The target is a DUF4258 domain-containing protein from Alcaligenaceae.

Target sequence: MSDATMLRIIRQLAQDSCNVFVTSHAKKRMKQRRITLMQVLSCLRRGAIAERAHQDINGDWKCTMLYRWAGDEVSVAAALHRDNDGEWIAVVTVF

Starting antibody Fv, numbered sequentially along each chain: VH: QVQLVQSGAEVKKPGASVKVSCKASGYTFTFYYMHWVRQAPGQGLEWMGYINTRSGKAKYNEKFRGKATMTSDTSASTAYMELSSLRSDDTAVYYCARLGTLYIYLAYWGQGTTVTVSS VL: DIVMTQSPSTLSASVGDRVTITCKASQDIMIELAWYQQKPGKAPKLLISDASKLQSGVPSRFSGSGSGTEFTLTISSLQPDDFATYFCQQYFIIPFTFGQGTKLEIK

A model of the two together, with the target as the first chain:
Amino acid sequence: MSDATMLRIIRQLAQDSCNVFVTSHAKKRMKQRRITLMQVLSCLRRGAIAERAHQDINGDWKCTMLYRWAGDEVSVAAALHRDNDGEWIAVVTVF
Amino acid sequence: QVQLVQSGAEVKKPGASVKVSCKASGYTFTFYYMHWVRQAPGQGLEWMGYINTRSGKAKYNEKFRGKATMTSDTSASTAYMELSSLRSDDTAVYYCARLGTLYIYLAYWGQGTTVTVSS
Amino acid sequence: DIVMTQSPSTLSASVGDRVTITCKASQDIMIELAWYQQKPGKAPKLLISDASKLQSGVPSRFSGSGSGTEFTLTISSLQPDDFATYFCQQYFIIPFTFGQGTKLEIK
């Protein structure tokens, strides 16, 4: 899957926050870094790919996204799940 | 040259149903959700929901849950919206719309389908 | 649901006038706001996204500004083609919501 294709899919999914699941690790990191859910969603909706899309051993596509707004910078490590029954984004960690 | 071409105008009596179609061309149909927006006469626009054209799953604005049913036919590159138990206040123009490429706002619109509900 | 309130509802103006239309959101929507132009019998046409980003092919006399809860659309020198209805739309949270519209009429 190309970076452009992954970006398209992530942006469309992230428009509905019900498609975005934040792992317990990522929630912990958000608290530590004072990163809000809306900053994470903005990164998924409007950010650029900072680490190229790649497929893990389980077949899930992963990337790192970066967004800068109002002097803030947020990086999100995201995993994309897609099958015939559904699709969603897992926020694996934040920086 | 993304095009969204909708079915023609419909006149219905209260209690009937109507199914509006939206045929897409110029892009891969399953790559983009299809959104539906209504506009009552002389009124503003209301977002009704979207259908995921790949999975067939729909997300409804709660106002239209039970009124609207969104489906799609990937072999025909066509999205559908059915309105049930029509009332006079369902009289409106119904638009299908798609997001812009790599954007999260509605950039491509069908021409609209006028549905008139009158006794 | 986020309520989008436009003002004025109707605006009468002459060719060459500078006009402004405002849109107020019931909560902070950052910059996730679009402006549309609609002419009678036609689908809405996207003019501006992200509060201020002018769409390709839209004349430079159109501009948008604002963030948070207050936004403006400005037409610097009104042309005959600009008489239409204008809508703002937030895309910050589903359900997407639109302002009630501003009808721009020739004086």
């Amino acid at each position: 899957m190309s970076d452009a294709t992954m970006l398209r899919i992530i942006r469309q999914l992230a428009q509905d926050s019900c498609n975005v699941f934040v792992t317990s690790h990522a929630k912990k990191r958000m608290k530590q870094r004072r990163i809000t859910l809306m900053q994470v969603l903005s990164c998924l909706r409007r950010g650029a790919i900072a680490e190229r899309a790649h497929q893990d051993i389980n077949g899930d596509w992963k990337c790192t996204m970066l967004y800068r707004w109002a002097g803030d910078e947020v990086s999100v490590a995201a995993a994309l799940h897609r099958d015939n029954d559904g699709e969603w984004i897992a926020v694996v960690t934040v920086f | 040259q993304v095009q969204l071409v909708q079915s023609g105008a419909e006149v219905k009596k209260p209690g009937a149903s109507v199914k509006v179609s939206c045929k897409a061309s110029g892009y891969t149909f399953t790559f983009y959700y299809m959104h539906w927006v209504r506009q009552a006469p002389g009124q503003g626009l209301e977002w009704m929901g979207y259908i995921n054209t790949r999975s067939g799953k729909a997300k409804y604005n709660e106002k239209f849950r039970g009124k609207a049913t969104m489906t799609s036919d990937t072999s025909a590159s066509t999205a559908y919206m059915e309105l049930s138990s029509l009332r006079s206040d369902d009289t409106a123009v119904y638009y299908c719309a798609r997001l812009g490429t790599l954007y999260i706002y509605l950039a491509y619109w069908g021409q609209g389908t006028t549905v008139t509900v009158s006794s | 649901d986020i309520v989008m309130t436009q003002s004025p509802s109707t605006l009468s103006a002459s060719v060459g006038d500078r006009v402004t239309i405002t849109c107020k959101a019931s909560q902070d929507i950052m910059i996730e706001l679009a402006w549309y132009q609609q002419k009678p019998g036609k689908a809405p046409k996207l003019l501006i996204s992200d509060a201020s980003k002018l769409q390709s092919g839209v004349p430079s006399r159109f501009s948008g500004s604002g963030s948070g809860t207050e936004f403006t659309l400005t037409i610097s020198s009104l042309q005959p083609d600009d008489f239409a209805t204008y809508f703002c739309q937030q895309y910050f949270i589903i359900p997407f919501t639109f302002g009630q519209g501003t009808k721009l009429e020739i004086k």

All structures and effects on binding described here are computed predictions, and none has been measured.

## Variant 1: H:Phe31

The first swap is phenylalanine 31 to glutamate in CDR-H1 (H: marks the binder's heavy chain, L: its light chain, and target residues have no prefix). H:Phe31 lies against Arg8, and its backbone hydrogen-bonds to Arg8 and Gln12.

The variant is a poorer predicted binder than the starting design and is set aside. H:Glu31 keeps those contacts and adds a salt bridge to Arg8. Elsewhere some contacts form, but H:Tyr50 loses its hydrogen bond to Asp16. The new charge pair may not repay the loss of an aromatic face against the arginine.

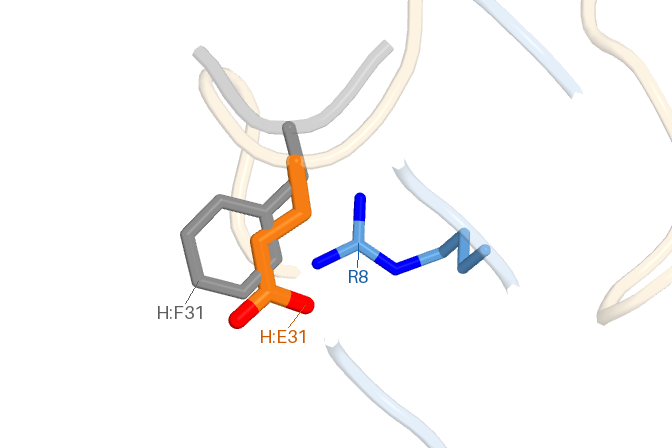
Phenylalanine 31 to glutamate in the heavy chain beside Arg8, with the old side chain gray, the new one orange and the target blue. These views use one predicted model apiece and draw its polar contacts as dashes; the text counts only contacts that most of the models share.

## Variant 2: H:Tyr50

This variant changes tyrosine 50 to asparagine in CDR-H2, where H:Tyr50 rests against Asp16 and hydrogen-bonds to it. The swap is predicted to be severely damaging, and the starting design stays. The complex cannot be modelled with confidence. Asparagine can also donate hydrogen bonds, but it is probably too short to reach Asp16 and has no ring to cover it.

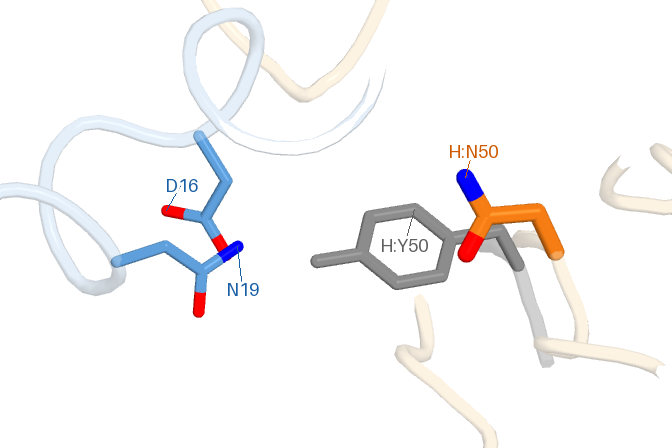
Tyrosine 50 to asparagine in the heavy chain, with the target's Asp16 and Asn19.

## Variant 3: L:Gln55

In CDR-L2, glutamine 55 to alanine trims a residue that has no consistent contact with the target. The swap is predicted to be harmless but offers no advantage, so it is not kept. L:Ala55 likewise makes no lasting contact, although L:Met30 now meets Met38. The position appears too remote to matter much.

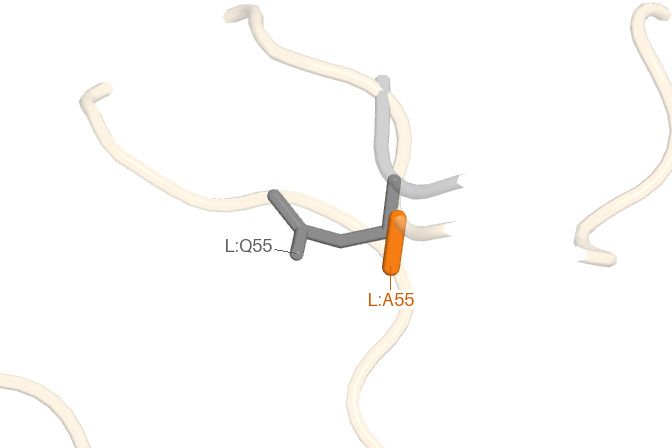
Glutamine 55 to alanine in the light chain, with no target residue near enough to draw.

## Variant 4: L:Glu32

Glutamate 32 to aspartate shortens a CDR-L1 side chain by one methylene and preserves its charge. In the starting design, L:Glu32 forms a salt bridge with Arg45.

The result is a better predicted binder and becomes the best design so far. L:Asp32 pairs with Arg46 in this model. Both arginines offer positive charge from a helical stretch of the target, and the shorter, less flexible acid may sit more comfortably beside them.

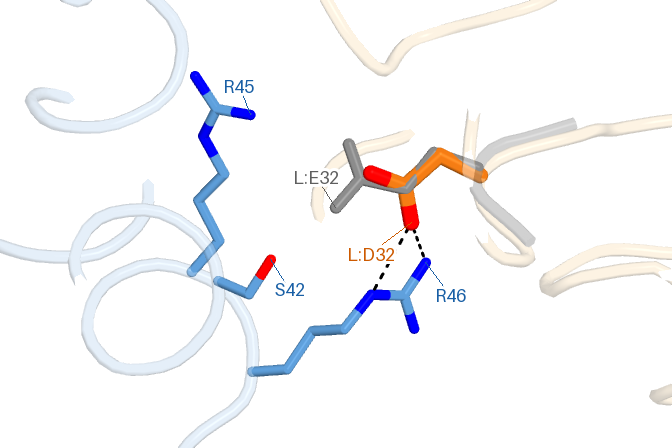
Glutamate 32 to aspartate in the light chain, with the target's Ser42, Arg45 and Arg46.

## Variant 5: H:Lys59

With L:Asp32 in place, lysine 59 to aspartate reverses the charge of a CDR-H2 residue that forms a salt bridge with Asp16. This is expected to hurt greatly and is not adopted. No reliable binding arrangement emerges. The likely cause is electrostatic, since the swap removes Asp16's positive partner and puts another carboxylate nearby.

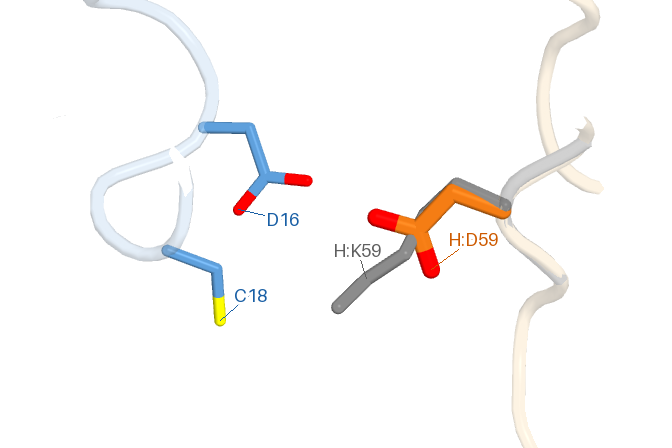
Lysine 59 to aspartate in the heavy chain, overlaid on the earlier design's pose, with the target's Asp16 and Cys18.

## Variant 6: H:Ile104

The next swap is isoleucine 104 to asparagine in CDR-H3. H:Ile104 nestles against Gln15, Arg45 and Arg46, and its backbone hydrogen-bonds to Gln15.

The variant is a far poorer predicted binder and is dropped. Its placement on the target is too uncertain to assign contacts. Glutamine and arginine have polar tips but hydrocarbon stems, and isoleucine plausibly fits against those stems in a way that a smaller, polar side chain cannot.

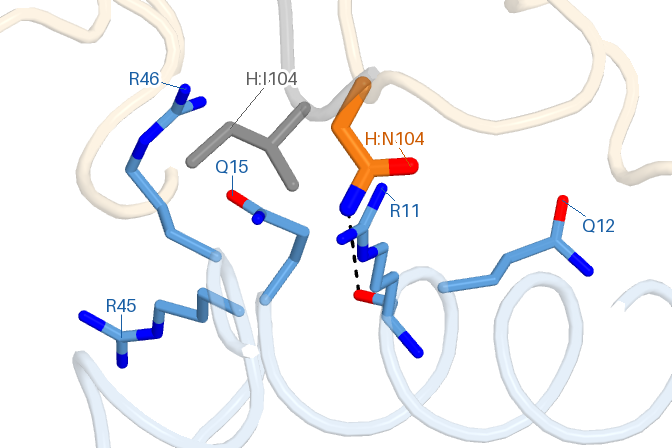
Isoleucine 104 to asparagine in the heavy chain, with the target's Arg11, Gln12, Gln15, Arg45 and Arg46.

## Variant 7: H:Tyr33

Here the swap is tyrosine 33 to arginine in CDR-H1. H:Tyr33 lies against Gln12, hydrogen-bonds to it through the backbone, and makes another hydrogen bond to Glu87.

The change is predicted to be very harmful, so tyrosine stays. No dependable complex is obtained. Arginine could in principle pair with Glu87, but its flexible, charged chain is probably a poor substitute for a flat ring over Gln12.

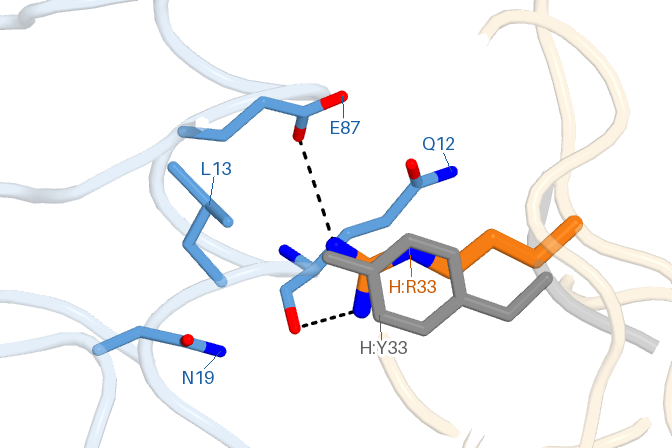
Tyrosine 33 to arginine in the heavy chain, with the target's Gln12, Leu13, Asn19 and Glu87.

## Variant 8: H:Arg54

Arginine 54 to glutamine removes a positive charge from CDR-H2. H:Arg54 forms a salt bridge with Glu87 and a hydrogen bond to the backbone of Asp83, while pressing against the similarly charged Arg82.

The swap is predicted to be advantageous and joins L:Asp32 in the best design so far. H:Gln54 only grazes Glu87. The hydrogen bonds from H:Tyr33 and H:Asn52 to Glu87 disappear, as does that from the H:Phe31 backbone to Gln12, while H:Tyr33 gains contact with Gln15 and L:Asp28 with Met38. Relief of the repulsion from Arg82 may outweigh the lost polar bonds.

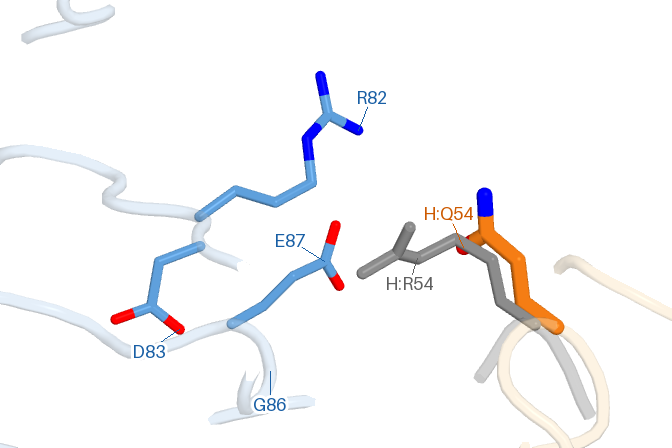
Arginine 54 to glutamine in the heavy chain, with the target's Arg82, Asp83, Gly86 and Glu87.

## Variant 9: L:Phe96

In CDR-L3, phenylalanine 96 to tryptophan enlarges an aromatic residue that just brushes Gln15. The swap is expected to help, and it is carried forward with L:Asp32 and H:Gln54. L:Trp96 touches Gln15 just as lightly, so the contacts do not explain the gain. The larger ring might fill space between the two variable domains, but this is conjecture.

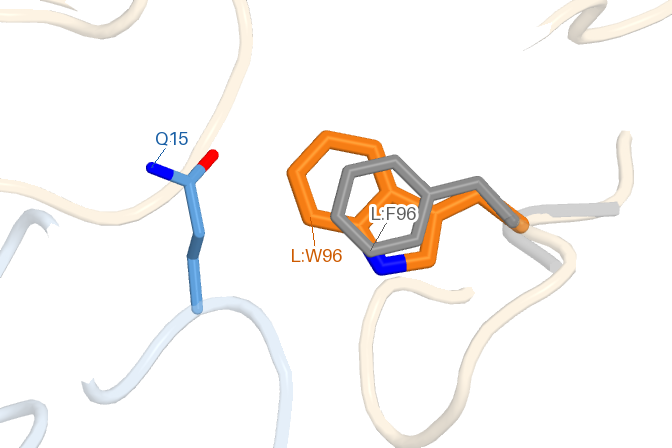
Phenylalanine 96 to tryptophan in the light chain, with the target's Gln15.

## Variant 10: L:Ile94

Isoleucine 94 to threonine, also in CDR-L3, introduces a hydroxyl where L:Ile94 leans on Asp16. It is predicted to be tolerated, with essentially no change, and the best design so far keeps isoleucine. L:Thr94 makes the same contact without adding a hydrogen bond, which suggests that either branched side chain offers enough surface here.

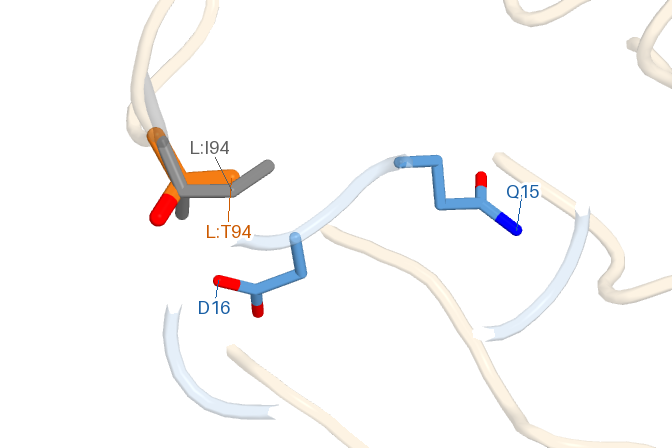
Isoleucine 94 to threonine in the light chain, with the target's Gln15 and Asp16.

## Variant 11: L:Ile31

This variant changes isoleucine 31 to glutamate in CDR-L1, where L:Ile31 sits against Arg46 and Trp69. It is a poorer predicted binder and is not retained.

L:Glu31 keeps both contacts and adds a salt bridge to Arg46 and a hydrogen bond to Tyr67, so the contacts alone do not account for the decline. Stripping water from a carboxylate beside Trp69 may cost more than these bonds return, especially as L:Asp32 and L:Asp50 already supply negative charge to Arg46.

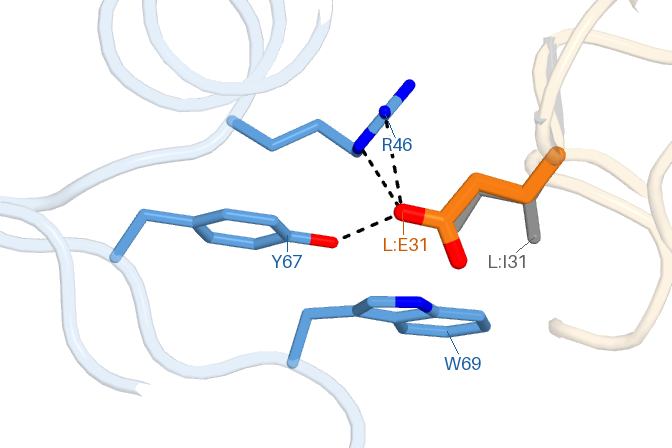
Isoleucine 31 to glutamate in the light chain, with the target's Arg46, Tyr67 and Trp69.

## Variant 12: H:Leu99

Leucine 99 to glutamine places an amide in CDR-H3, where H:Leu99 lies against Gln15. The swap is predicted to be highly damaging and is discarded. The antibody no longer takes up a well-defined position on the target. Because the two side chains are similar in size, the loss of nonpolar character beside Gln15 is the likelier cause.

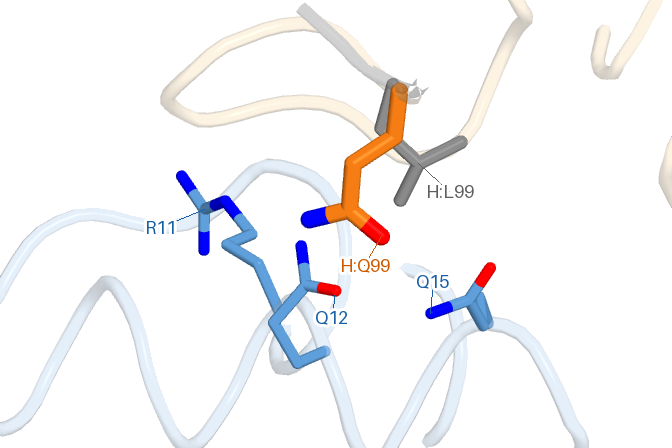
Leucine 99 to glutamine in the heavy chain, overlaid on the earlier design's pose, with the target's Arg11, Gln12 and Gln15.

## Variant 13: H:Ile104

Isoleucine 104 to serine puts a small hydroxyl side chain in CDR-H3. In the best design so far, H:Ile104 fits against Arg11, Gln15 and Arg45.

The swap is expected to hurt badly and is not kept. H:Ser104 retains only a glancing contact with Gln15. H:Tyr103 now meets Arg8 and Arg11, and the H:Phe31 backbone bond moves from Arg8 to Gln12, while H:Tyr32 loses its packing against Gln12 and H:Tyr33 against Gln15. Removing this nonpolar bulk seems to disturb the seating of CDR-H1 as well.

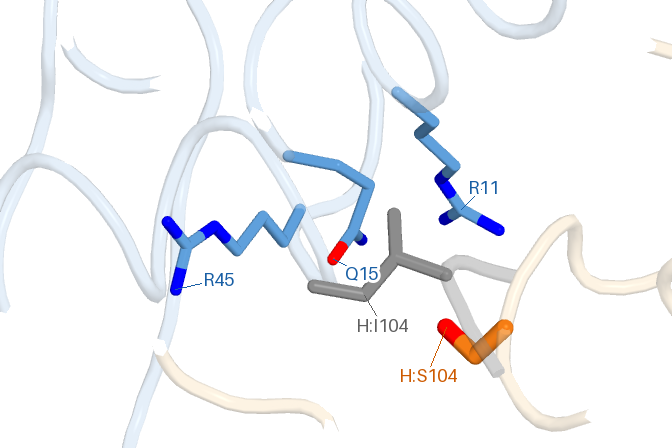
Isoleucine 104 to serine in the heavy chain, with the target's Arg11, Gln15 and Arg45.

## Variant 14: H:Ile104

Isoleucine 104 to threonine preserves the beta branching of the side chain that contacts Arg11, Gln15 and Arg45. This variant too is a far poorer predicted binder than the best design so far, and isoleucine stays. H:Thr104 scarcely reaches Gln15 and Arg45, and the CDR-H1 contacts shift as they do with serine. Together, asparagine, serine and threonine suggest that the site needs a sizeable hydrophobic group, and that branching alone is insufficient.

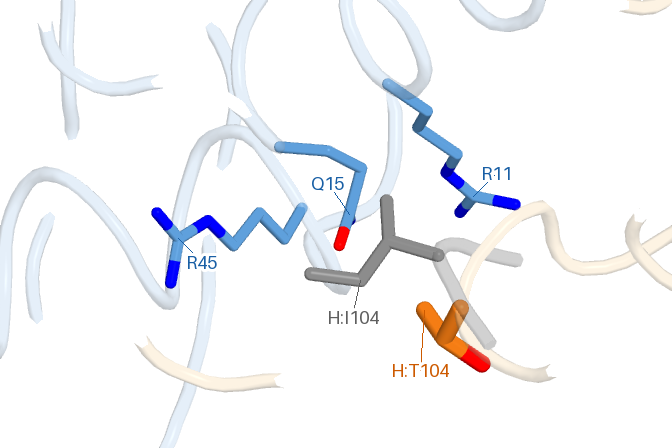
Isoleucine 104 to threonine in the heavy chain, with the target's Arg11, Gln15 and Arg45.

## Variant 15: H:Tyr33

Tyrosine 33 to arginine is now made in a design containing H:Gln54 and L:Trp96. Here H:Tyr33 covers Gln12 and Gln15 and keeps its backbone bond to Gln12, but has no bond to Glu87.

The swap is again predicted to be very harmful and is rejected. The modelled complex is again unreliable. Since the Glu87 bond is already absent, the penalty probably reflects loss of the ring's packing, the added positive charge, or both.

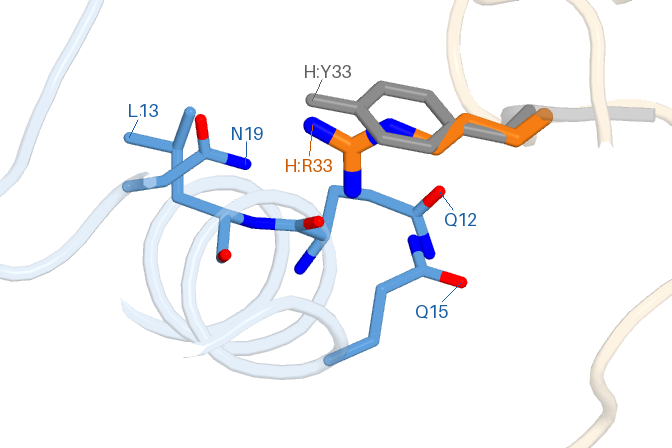
Tyrosine 33 to arginine in the heavy chain, overlaid on the earlier design's pose, with the target's Gln12, Leu13, Gln15 and Asn19.

## Variant 16: H:His35

Histidine 35 to glutamine exchanges one polar side chain for another in CDR-H1, where H:His35 hydrogen-bonds to Gln15. The swap is predicted to be damaging, and histidine is retained. H:Gln35 preserves the bond, while L:Asp50 loses its packing against Arg46. The local contacts offer little explanation, though the rigid imidazole may hold the bond's geometry better than a flexible amide chain.

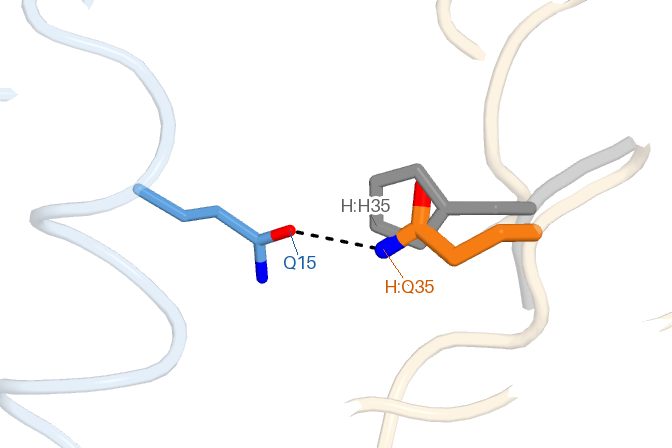
Histidine 35 to glutamine in the heavy chain, with the target's Gln15.

## The resulting design

The best design overall combines glutamate 32 to aspartate and phenylalanine 96 to tryptophan in the light chain with arginine 54 to glutamine in the heavy chain. It is a far better predicted binder than the starting design, and its interface is modelled with confidence.

Final sequence: VH: QVQLVQSGAEVKKPGASVKVSCKASGYTFTFYYMHWVRQAPGQGLEWMGYINTQSGKAKYNEKFRGKATMTSDTSASTAYMELSSLRSDDTAVYYCARLGTLYIYLAYWGQGTTVTVSS VL: DIVMTQSPSTLSASVGDRVTITCKASQDIMIDLAWYQQKPGKAPKLLISDASKLQSGVPSRFSGSGSGTEFTLTISSLQPDDFATYFCQQYFIIPWTFGQGTKLEIK

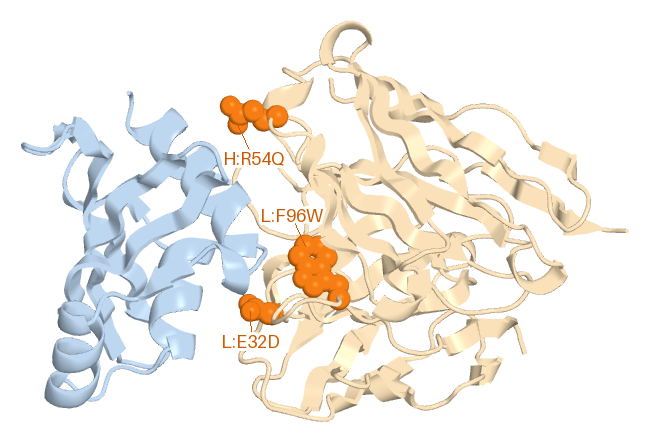
The whole final complex, with the target pale blue, the binder pale orange and the side chains that differ from the start as orange spheres.

Along the target helix bearing Arg8, Arg11, Gln12 and Gln15, the predictions favor aromatic and aliphatic side chains, despite the polarity of that surface. H:Tyr33, H:Leu99 and H:Ile104 appear central, supported by the ring of H:Phe31 and a hydrogen-bonding histidine at H:35. Nearby, tryptophan is preferred to phenylalanine at L:96, for reasons that remain unclear.

The predictions favor charge at specific sites. Asp16 is best served by positive H:Lys59 together with the long hydrogen-bond donor H:Tyr50. Arg45 and Arg46 suit short acids: in the final model L:Asp32 pairs with both and L:Asp50 with Arg46, while nonpolar L:Ile31 meets Trp69. Near Arg82, neutral glutamine is preferred to arginine at H:54. Alanine at L:55 and threonine at L:94 make little difference.

The predictions disfavor polar replacements at H:99 and H:104, arginine at H:33, a short amide at H:50 and an acid facing Asp16. They also disfavor glutamate at position 31 of either chain, where a new salt bridge to a target arginine still leaves a poorer predicted binder than the hydrophobic residue does.